Biochemist: A lone tyrosine sits among leucines and arginines at this site on the Complex 1 LYR protein domain-containing protein from Agaricomycetes.

The target is: MSGRHSGLQREVLSLYRRALRMVNSKPEPARPKFLLYVRHAFRTQATAVSPRNISAIEHILRRGRRQLEMYEDSKVRDCWVSKEMLQWGVHNPGRRNKHQPPAEIPS

The starting minibinder, 67 residues forming two helices, is: PIDFDDLIILAQREILEFLDAFDEQVDELFRGGSNDDDFREFEREMERRFDRMMRRFERLIRRFRNA

Structure prediction before any mutation:
Amino acid sequence: MSGRHSGLQREVLSLYRRALRMVNSKPEPARPKFLLYVRHAFRTQATAVSPRNISAIEHILRRGRRQLEMYEDSKVRDCWVSKEMLQWGVHNPGRRNKHQPPAEIPS
Amino acid sequence: PIDFDDLIILAQREILEFLDAFDEQVDELFRGGSNDDDFREFEREMERRFDRMMRRFERLIRRFRNA
């Protein structure tokens, strides 16, 4: 009975693994930008949508899959990151935990 | 009694915490250019923990329906 929610969660994990494989496929100098892009996308979109809104989640996953397919092309060797993504990256645990940022955070 | 909305919120929170739990391992994978065996091992660990989380979640739903 909960299979549809379970299926969406498995799809999120599958897309995340596939995105990490995409980052691993990129030239080493570009990987930090691609990793920042992936982390930013998953965490901001996951919190921007009510978990009740299954249709919105499915739309985000379809759009995310299409973007990932574009980046998986081996001819795509670099990506853009916005100033907002850079600011987010400085603020968030993946990069800042190395020297104790204001990581408490949640609120 | 657990509301359906509460279950959905719990599931989303657990997914986010699940992804966060691997942040340091992800950084290490890309620090030195992981080989394929390291990446496959990481994926197996993620899948194993994900399956445990989903089984726990499904048990909770079953108890909700039985209550």
């Amino acid at each position: 009975m909960s299979g549809r929610h379970s299926g969406l969660q498995r799809e999120v994990l599958s897309l995340y693994r596939r995105a990490l494989r995409m980052v691993n496929s990129k030239p080493e100098p570009a990987r930090p930008k691609f990793l920042l892009y992936v982390r930013h996308a998953f965490r901001t979109q996951a919190t921007a949508v009510s978990p009740r809104n299954i249709s919105a989640i499915e739309h985000i996953l379809r759009r995310g899959r299409r973007q990932l397919e574009m980046y998986e092309d081996s001819k795509v060797r670099d990506c853009w990151v916005s100033k907002e993504m850079l600011q987010w990256g400085v603020h968030n645990p993946g990069r800042r935990n190395k020297h104790q940022p204001p990581a408490e955070i949640p609120s | 009694p657990i509301d359906f909305d509460d279950l959905i919120i719990l599931a989303q929170r657990e997914i986010l915490e699940f992804l966060d739990a691997f942040d340091e391992q992800v950084d290490e994978l890309f620090r030195g250019g992981s080989n394929d065996d390291d990446f496959r091992e990481f994926e197996r660990e993620m899948e194993r923990r994900f399956d445990r989380m989903m089984r726990r979640f499904e048990r909770l739903i079953r108890r909700f329906r039985n209550a």

Structural biologist: All the structures and binding effects I describe are computed, and none is measured.

Biochemist: What does Ala21→Tyr/Glu58→Gln/Ile61→Leu do to the binder?

Structural biologist: Predicted affinity is essentially unchanged, so the starting design stays. Position 21 makes no lasting contact either way, Gln58 only grazes target Ser6, and Leu61 rests against target Ser2 as isoleucine does. Binder Ser34 loses its hydrogen bond to target Asn24.

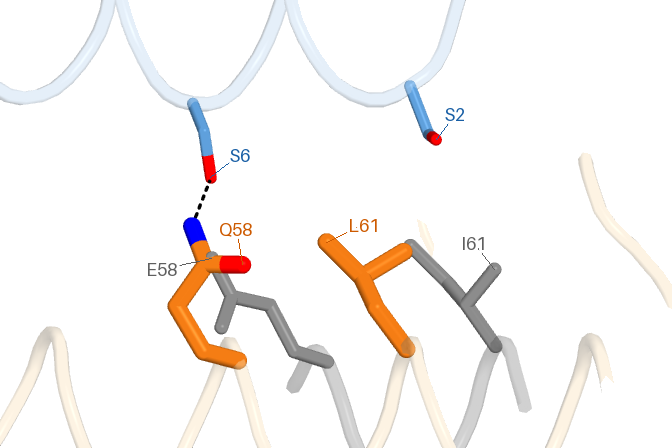
Ile61→Leu and Glu58→Gln near target Ser2 and Ser6, with old side chains gray, new ones orange and target residues blue. Throughout, dashed lines are the polar contacts of just the one model drawn; the text goes by what most predictions agree on, which may be fewer bonds.

Biochemist: And Gln12→Arg/Met46→Tyr?

Structural biologist: This candidate is predicted to bind better and becomes the best design so far. Arg12 keeps glutamine's hydrogen bond to the backbone of target Ala46 and adds one to that of Val49. Tyr46 lies against target Tyr16 and Arg17, like methionine, but also hydrogen-bonds to the Leu13 backbone. Both seem to bring donors within reach of backbone carbonyls, and either could explain the gain, which comes despite binder Ser34 again losing its bond.

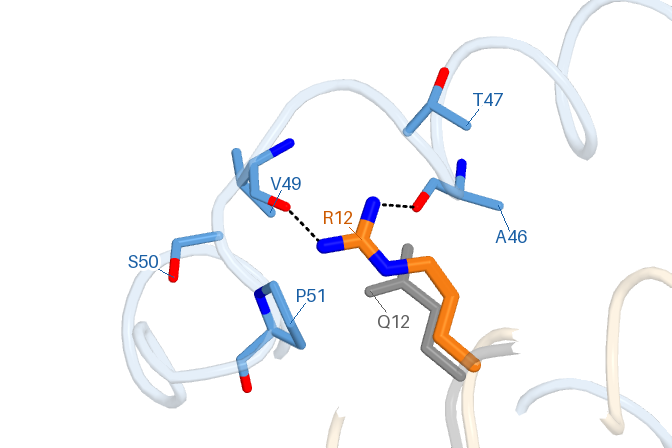
Gln12→Arg beside target Ala46, Val49 and Pro51.

Biochemist: What about Asp5→Gly/Leu19→Lys/Glu24→Asp?

Structural biologist: Predicted affinity falls sharply, and no reliable complex emerges. Glycine cannot make Asp5's salt bridge to target Arg52, and lysine puts a charge where Leu19 meets target Tyr16 and Arg43. Either seems a likelier cause than position 24, which has no stable contact beforehand.

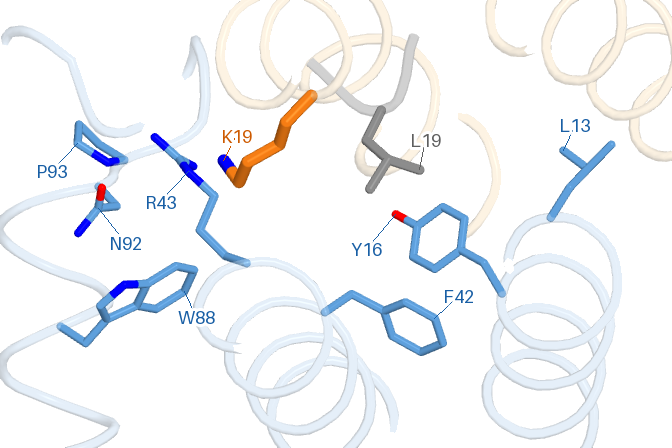
Leu19→Lys near target Tyr16, Phe42 and Arg43.

Biochemist: How does Leu16→Asp/Val26→Asp/Phe30→Ser fare?

Structural biologist: It is expected to be a much weaker binder, and its placement is uncertain. Leu16 only skims the target, but Val26 and Phe30 cover a hydrophobic patch around target Leu20 and Leu35. Charged or small polar side chains probably cover it poorly.

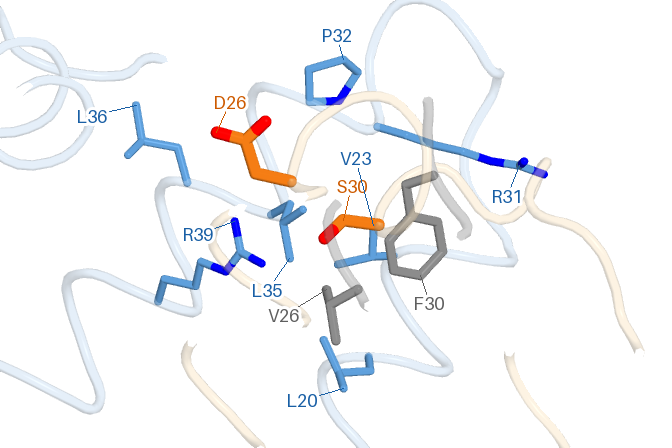
Phe30→Ser and Val26→Asp, laid onto the earlier design's pose, near target Leu20, Val23 and Leu35.

Biochemist: And Ile15→Val/Leu19→Phe/Glu43→Asn?

Structural biologist: This candidate is predicted to bind far worse, with no trustworthy arrangement to inspect. Valine shortens the side chain facing target Gln9, phenylalanine may crowd target Tyr16, and asparagine lacks the charge that pairs Glu43 with target Arg21. Their effects cannot be separated.

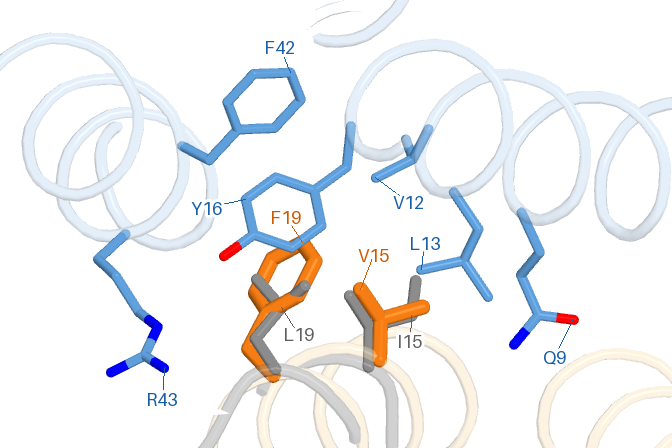
Leu19→Phe and Ile15→Val beside target Gln9, Tyr16 and Arg43.

Biochemist: What happens with Val26→Ala/Asp36→Gly?

Structural biologist: Predicted affinity falls, and the binder's position becomes unclear. Alanine probably underfills the space Val26 occupies against target Leu20, Leu35 and Arg39. Asp36 hardly reaches target Asn24, although glycine there could loosen the binder's second helix.

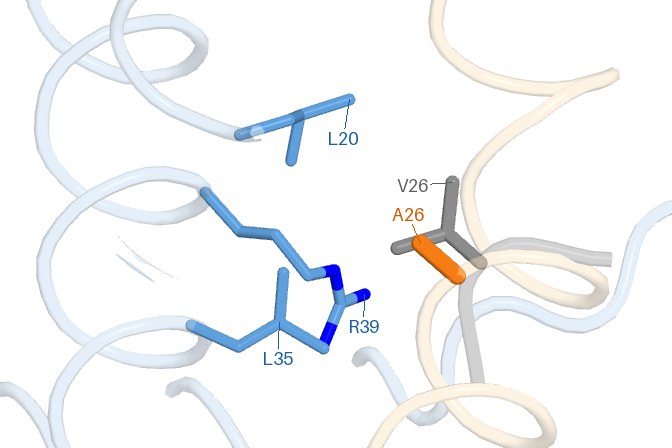
Val26→Ala facing target Leu20, Leu35 and Arg39.

Biochemist: And with Asp23→Glu/Tyr46→Phe?

Structural biologist: A weaker binder is expected. Asp23 forms salt bridges with target Arg39 and Arg43, whereas the longer Glu23 still touches Arg39 but bridges only to Arg43. Phe46 keeps the ring contacts but lacks the hydroxyl for bonding to the backbone of target Leu13. Either loss may matter.

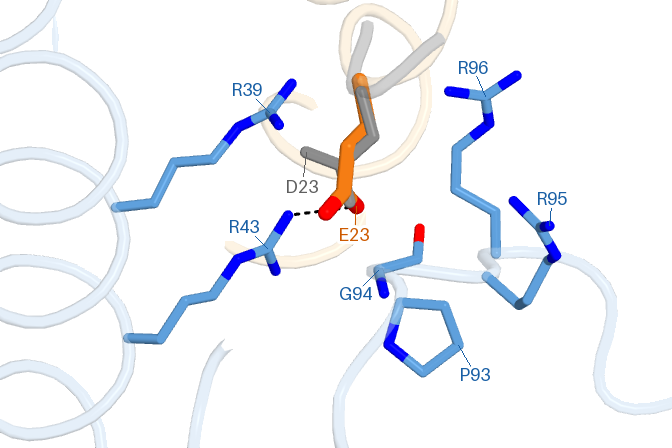
Asp23→Glu near target Arg39, Arg43 and Gly94.

Biochemist: What does Ile15→Thr/Met53→Gln/Met54→Val give?

Structural biologist: Predicted affinity rises, and all three edits carry forward. Thr15 hydrogen-bonds to target Gln9, which isoleucine merely leans on, so a hydroxyl may suit that amide. Gln53 stays peripheral, while Val54 settles against target Arg10, which methionine only brushes. Binder Phe57 also gains contact with target His5 and Ser6, and binder Phe50 with target Ser14. No single edit can take the credit.

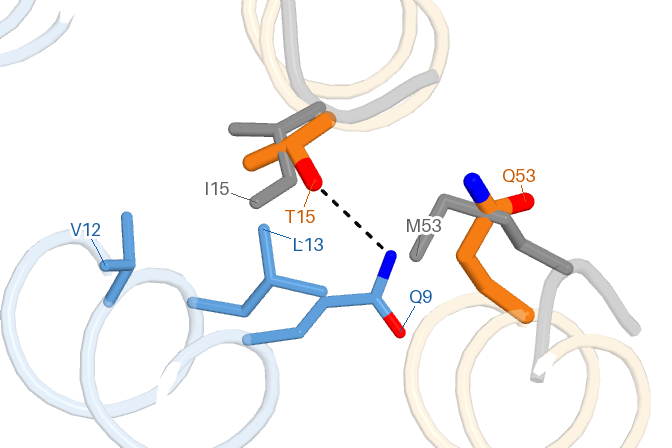
Ile15→Thr and Met53→Gln beside target Gln9, Val12 and Leu13.

Biochemist: How about Arg12→Pro/Asp23→Gly/Asp36→Asn?

Structural biologist: It is predicted to bind much worse and has no dependable placement. Proline cannot reproduce Arg12's bonds to the target backbone, and glycine removes the charge between target Arg39 and Arg43. Both may also destabilize the binder's first helix, while position 36 has little contact to lose.

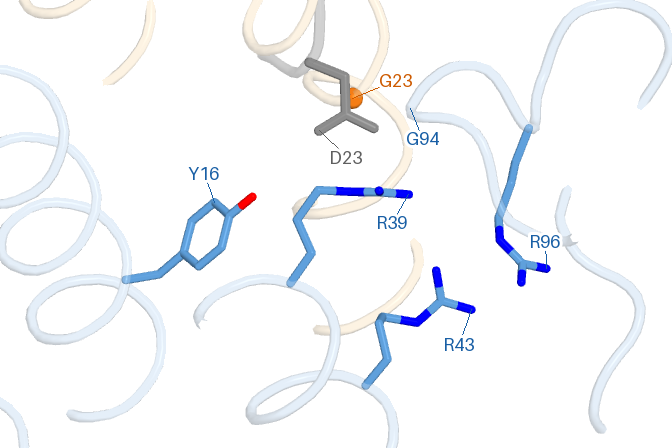
Asp23→Gly beside target Tyr16, Arg39 and Arg43.

Biochemist: And Ser34→Val/Glu58→Tyr?

Structural biologist: Here predicted affinity falls. Val34, in the binder's loop, makes only glancing contact. In the best design so far, Glu58 touches target Ser6 and forms a salt bridge with Arg10. Tyrosine keeps only the Ser6 contact, so leaving that arginine unpaired may be the cost.

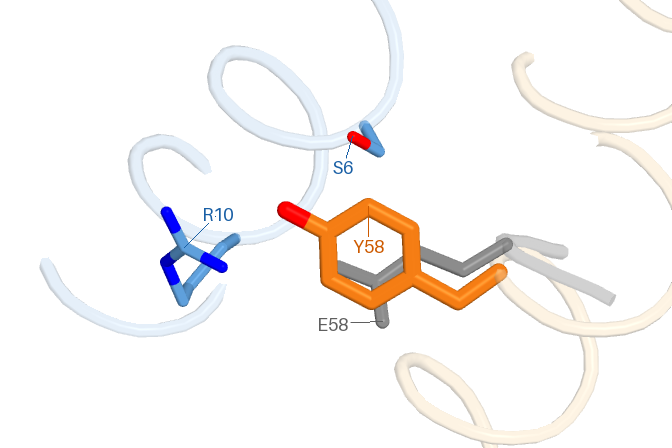
Glu58→Tyr near target Ser6 and Arg10.

Biochemist: What comes of Phe4→Met/Tyr46→Asn?

Structural biologist: This candidate is expected to be far weaker, with no convincing bound structure. Phe4 rests on target His5, and Tyr46 spans target Leu13, Tyr16 and Arg17. Both rings go, and asparagine is probably too short to replace tyrosine's packing or its backbone bond.

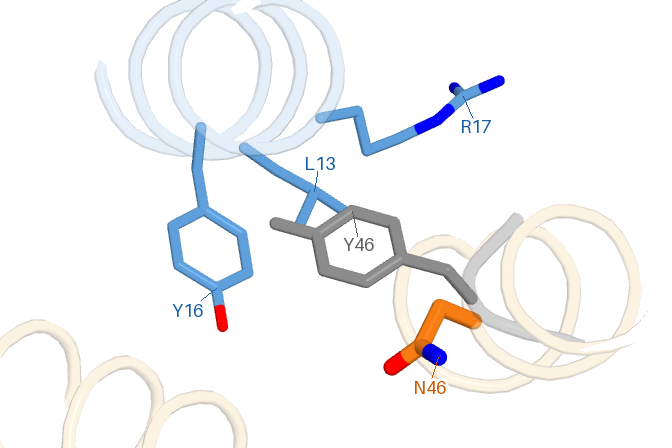
Tyr46→Asn facing target Leu13, Tyr16 and Arg17.

Biochemist: And Arg12→Lys/Phe42→Ile/Glu47→Gln?

Structural biologist: Predicted affinity falls steeply, leaving the geometry in doubt. Lysine lacks arginine's broad, branched set of donors for the target backbone, isoleucine may not reach target Leu20 as binder Phe42 does, and glutamine gives up the salt bridge to target Arg17. Any of these could contribute.

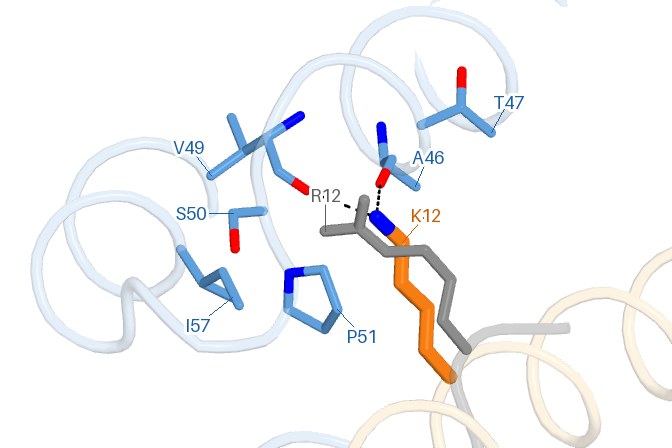
Arg12→Lys near target Ala46, Val49 and Pro51.

Biochemist: What about Ala11→Ser/Asp23→Gly/Ile61→Leu?

Structural biologist: Much worse binding is predicted. Positions 11 and 61 keep their contacts, but Gly23 loses the salt bridges to target Arg39 and Arg43, and binder Asp27 loses its own to Arg39. That points to position 23, although binder Arg31 also ends up near the like charge of target Arg95.

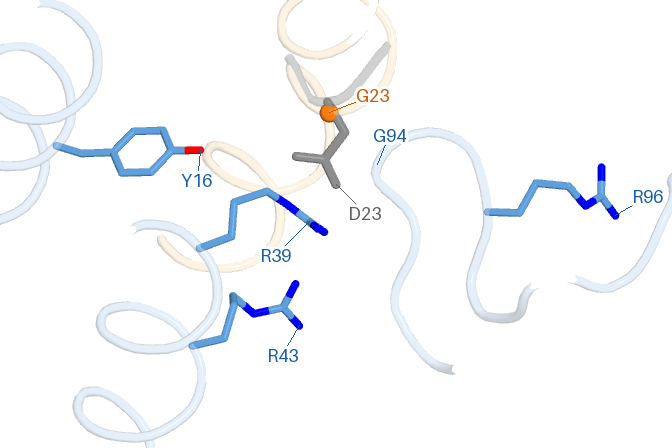
Asp23→Gly with target Arg39, Arg43 and Gly94.

Biochemist: And Glu47→Asp/Gln53→Glu?

Structural biologist: Predicted affinity stays about level, so neither edit is kept. Asp47 preserves the salt bridge to target Arg17, suggesting that either acid serves here, and Glu53 remains at the fringe by target Gln9.

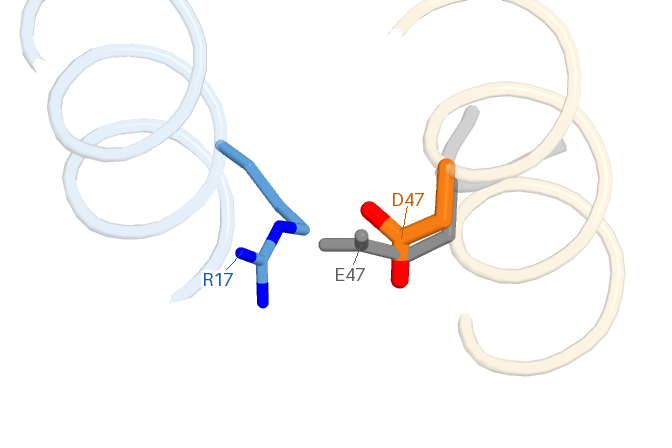
Glu47→Asp beside target Arg17.

Biochemist: How does Asp23→Asn/Phe42→Val/Tyr46→Gly do?

Structural biologist: It is expected to be a far weaker binder and cannot be placed reliably. Asparagine removes the charge facing target Arg39 and Arg43, valine offers less bulk to target Leu20, and glycine removes the ring lying against target Tyr16. The losses plausibly add up.

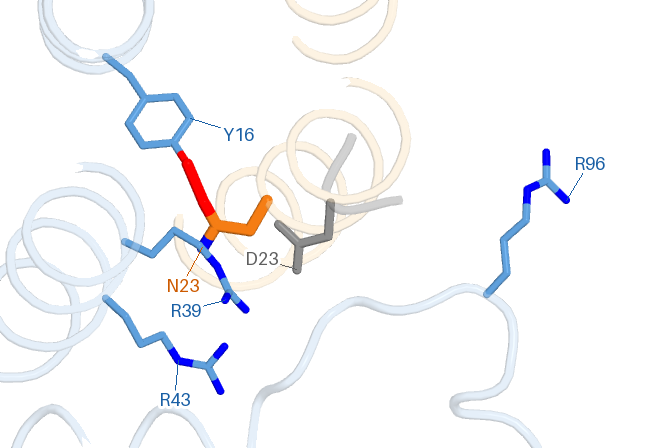
Asp23→Asn near target Tyr16, Arg39 and Arg43.

Biochemist: And Phe18→Met/Val26→Ser?

Structural biologist: Predicted affinity falls a long way. Met18 still touches target Leu13, while Ser26 trades contact with target Leu20 and Leu35 for a hydrogen bond to Arg39. That looks a poor exchange, consistent with the aspartate and alanine candidates at position 26, though losing the Phe18 ring may also count.

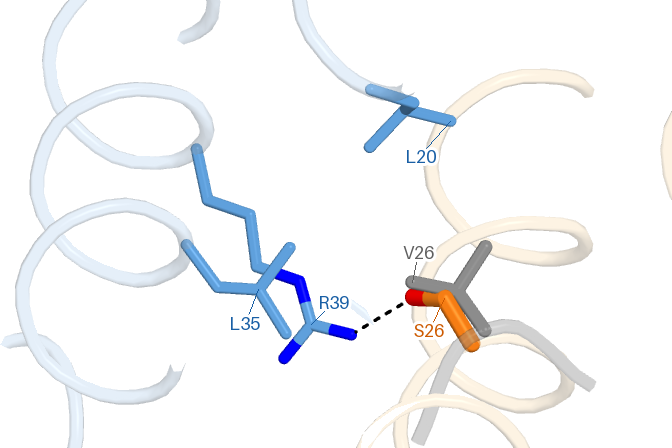
Val26→Ser beside target Leu20, Leu35 and Arg39.

Biochemist: What about Ile8→Leu/Phe50→Ala?

Structural biologist: This candidate is predicted to bind far better, and both edits are kept. Leu8 retains target His5 and Pro51 and also reaches Arg52. Ala50 keeps target Leu13 but gives up Arg10 and Ser14. Binder Asp51 now pairs with Arg10 in place of Glu58, binder Gln53 settles onto Leu13, and binder Ser34 regains its bond to target Asn24. Removing the ring may let the helix seat better, but the contacts do not fully explain so large a gain.

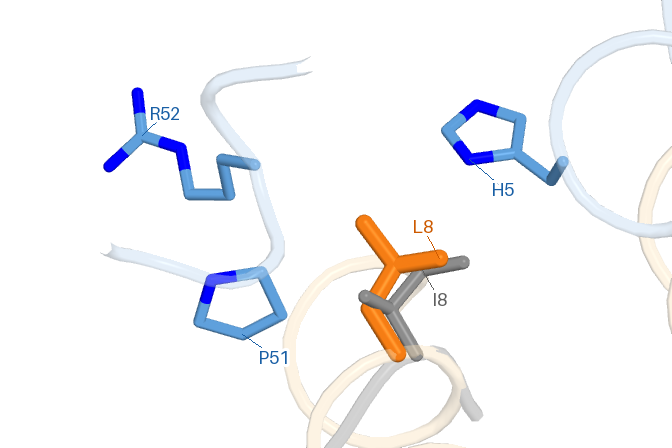
Ile8→Leu near target His5, Pro51 and Arg52.

Biochemist: Which design is best overall?

Structural biologist: That one, with predicted affinity far above the start. It carries Ile8→Leu/Gln12→Arg/Ile15→Thr/Met46→Tyr/Phe50→Ala/Met53→Gln/Met54→Val.

Its sequence is: PIDFDDLLILARRETLEFLDAFDEQVDELFRGGSNDDDFREFEREYERRADRQVRRFERLIRRFRNA

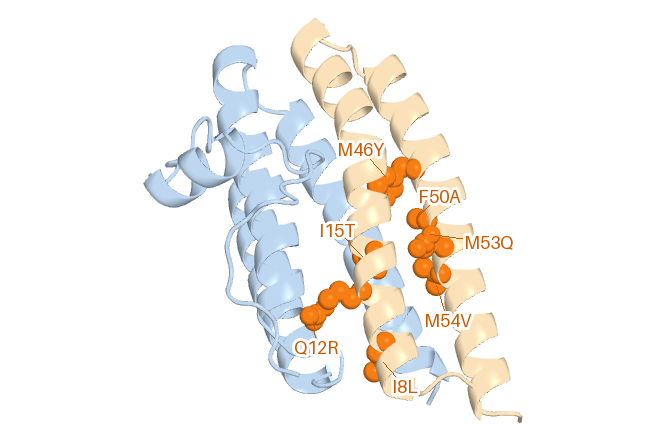
The final complex, with the target pale blue, the binder pale orange and side chains that differ from the start as orange spheres.

Biochemist: So what does this target want from a binder?

Structural biologist: The predictions favor acids facing its arginines, especially binder Asp23 between target Arg39 and Arg43, along with either acid at 47 for Arg17 and a partner for Arg10. They favor hydrophobic cover from binder Val26, Phe30 and Phe42 around target Leu20 and Leu35, and from binder Leu19 on target Tyr16. Binder Arg12 and Tyr46 supply hydrogen bonds to the target backbone, Thr15 bonds to target Gln9, and leucine at 8 does well together with a small residue at 50.

They disfavor removing the charge at 23, making 26 small or polar, and stripping the rings at 30, 42 and 46. Because the edits come in groups, each preference for a single position remains an inference.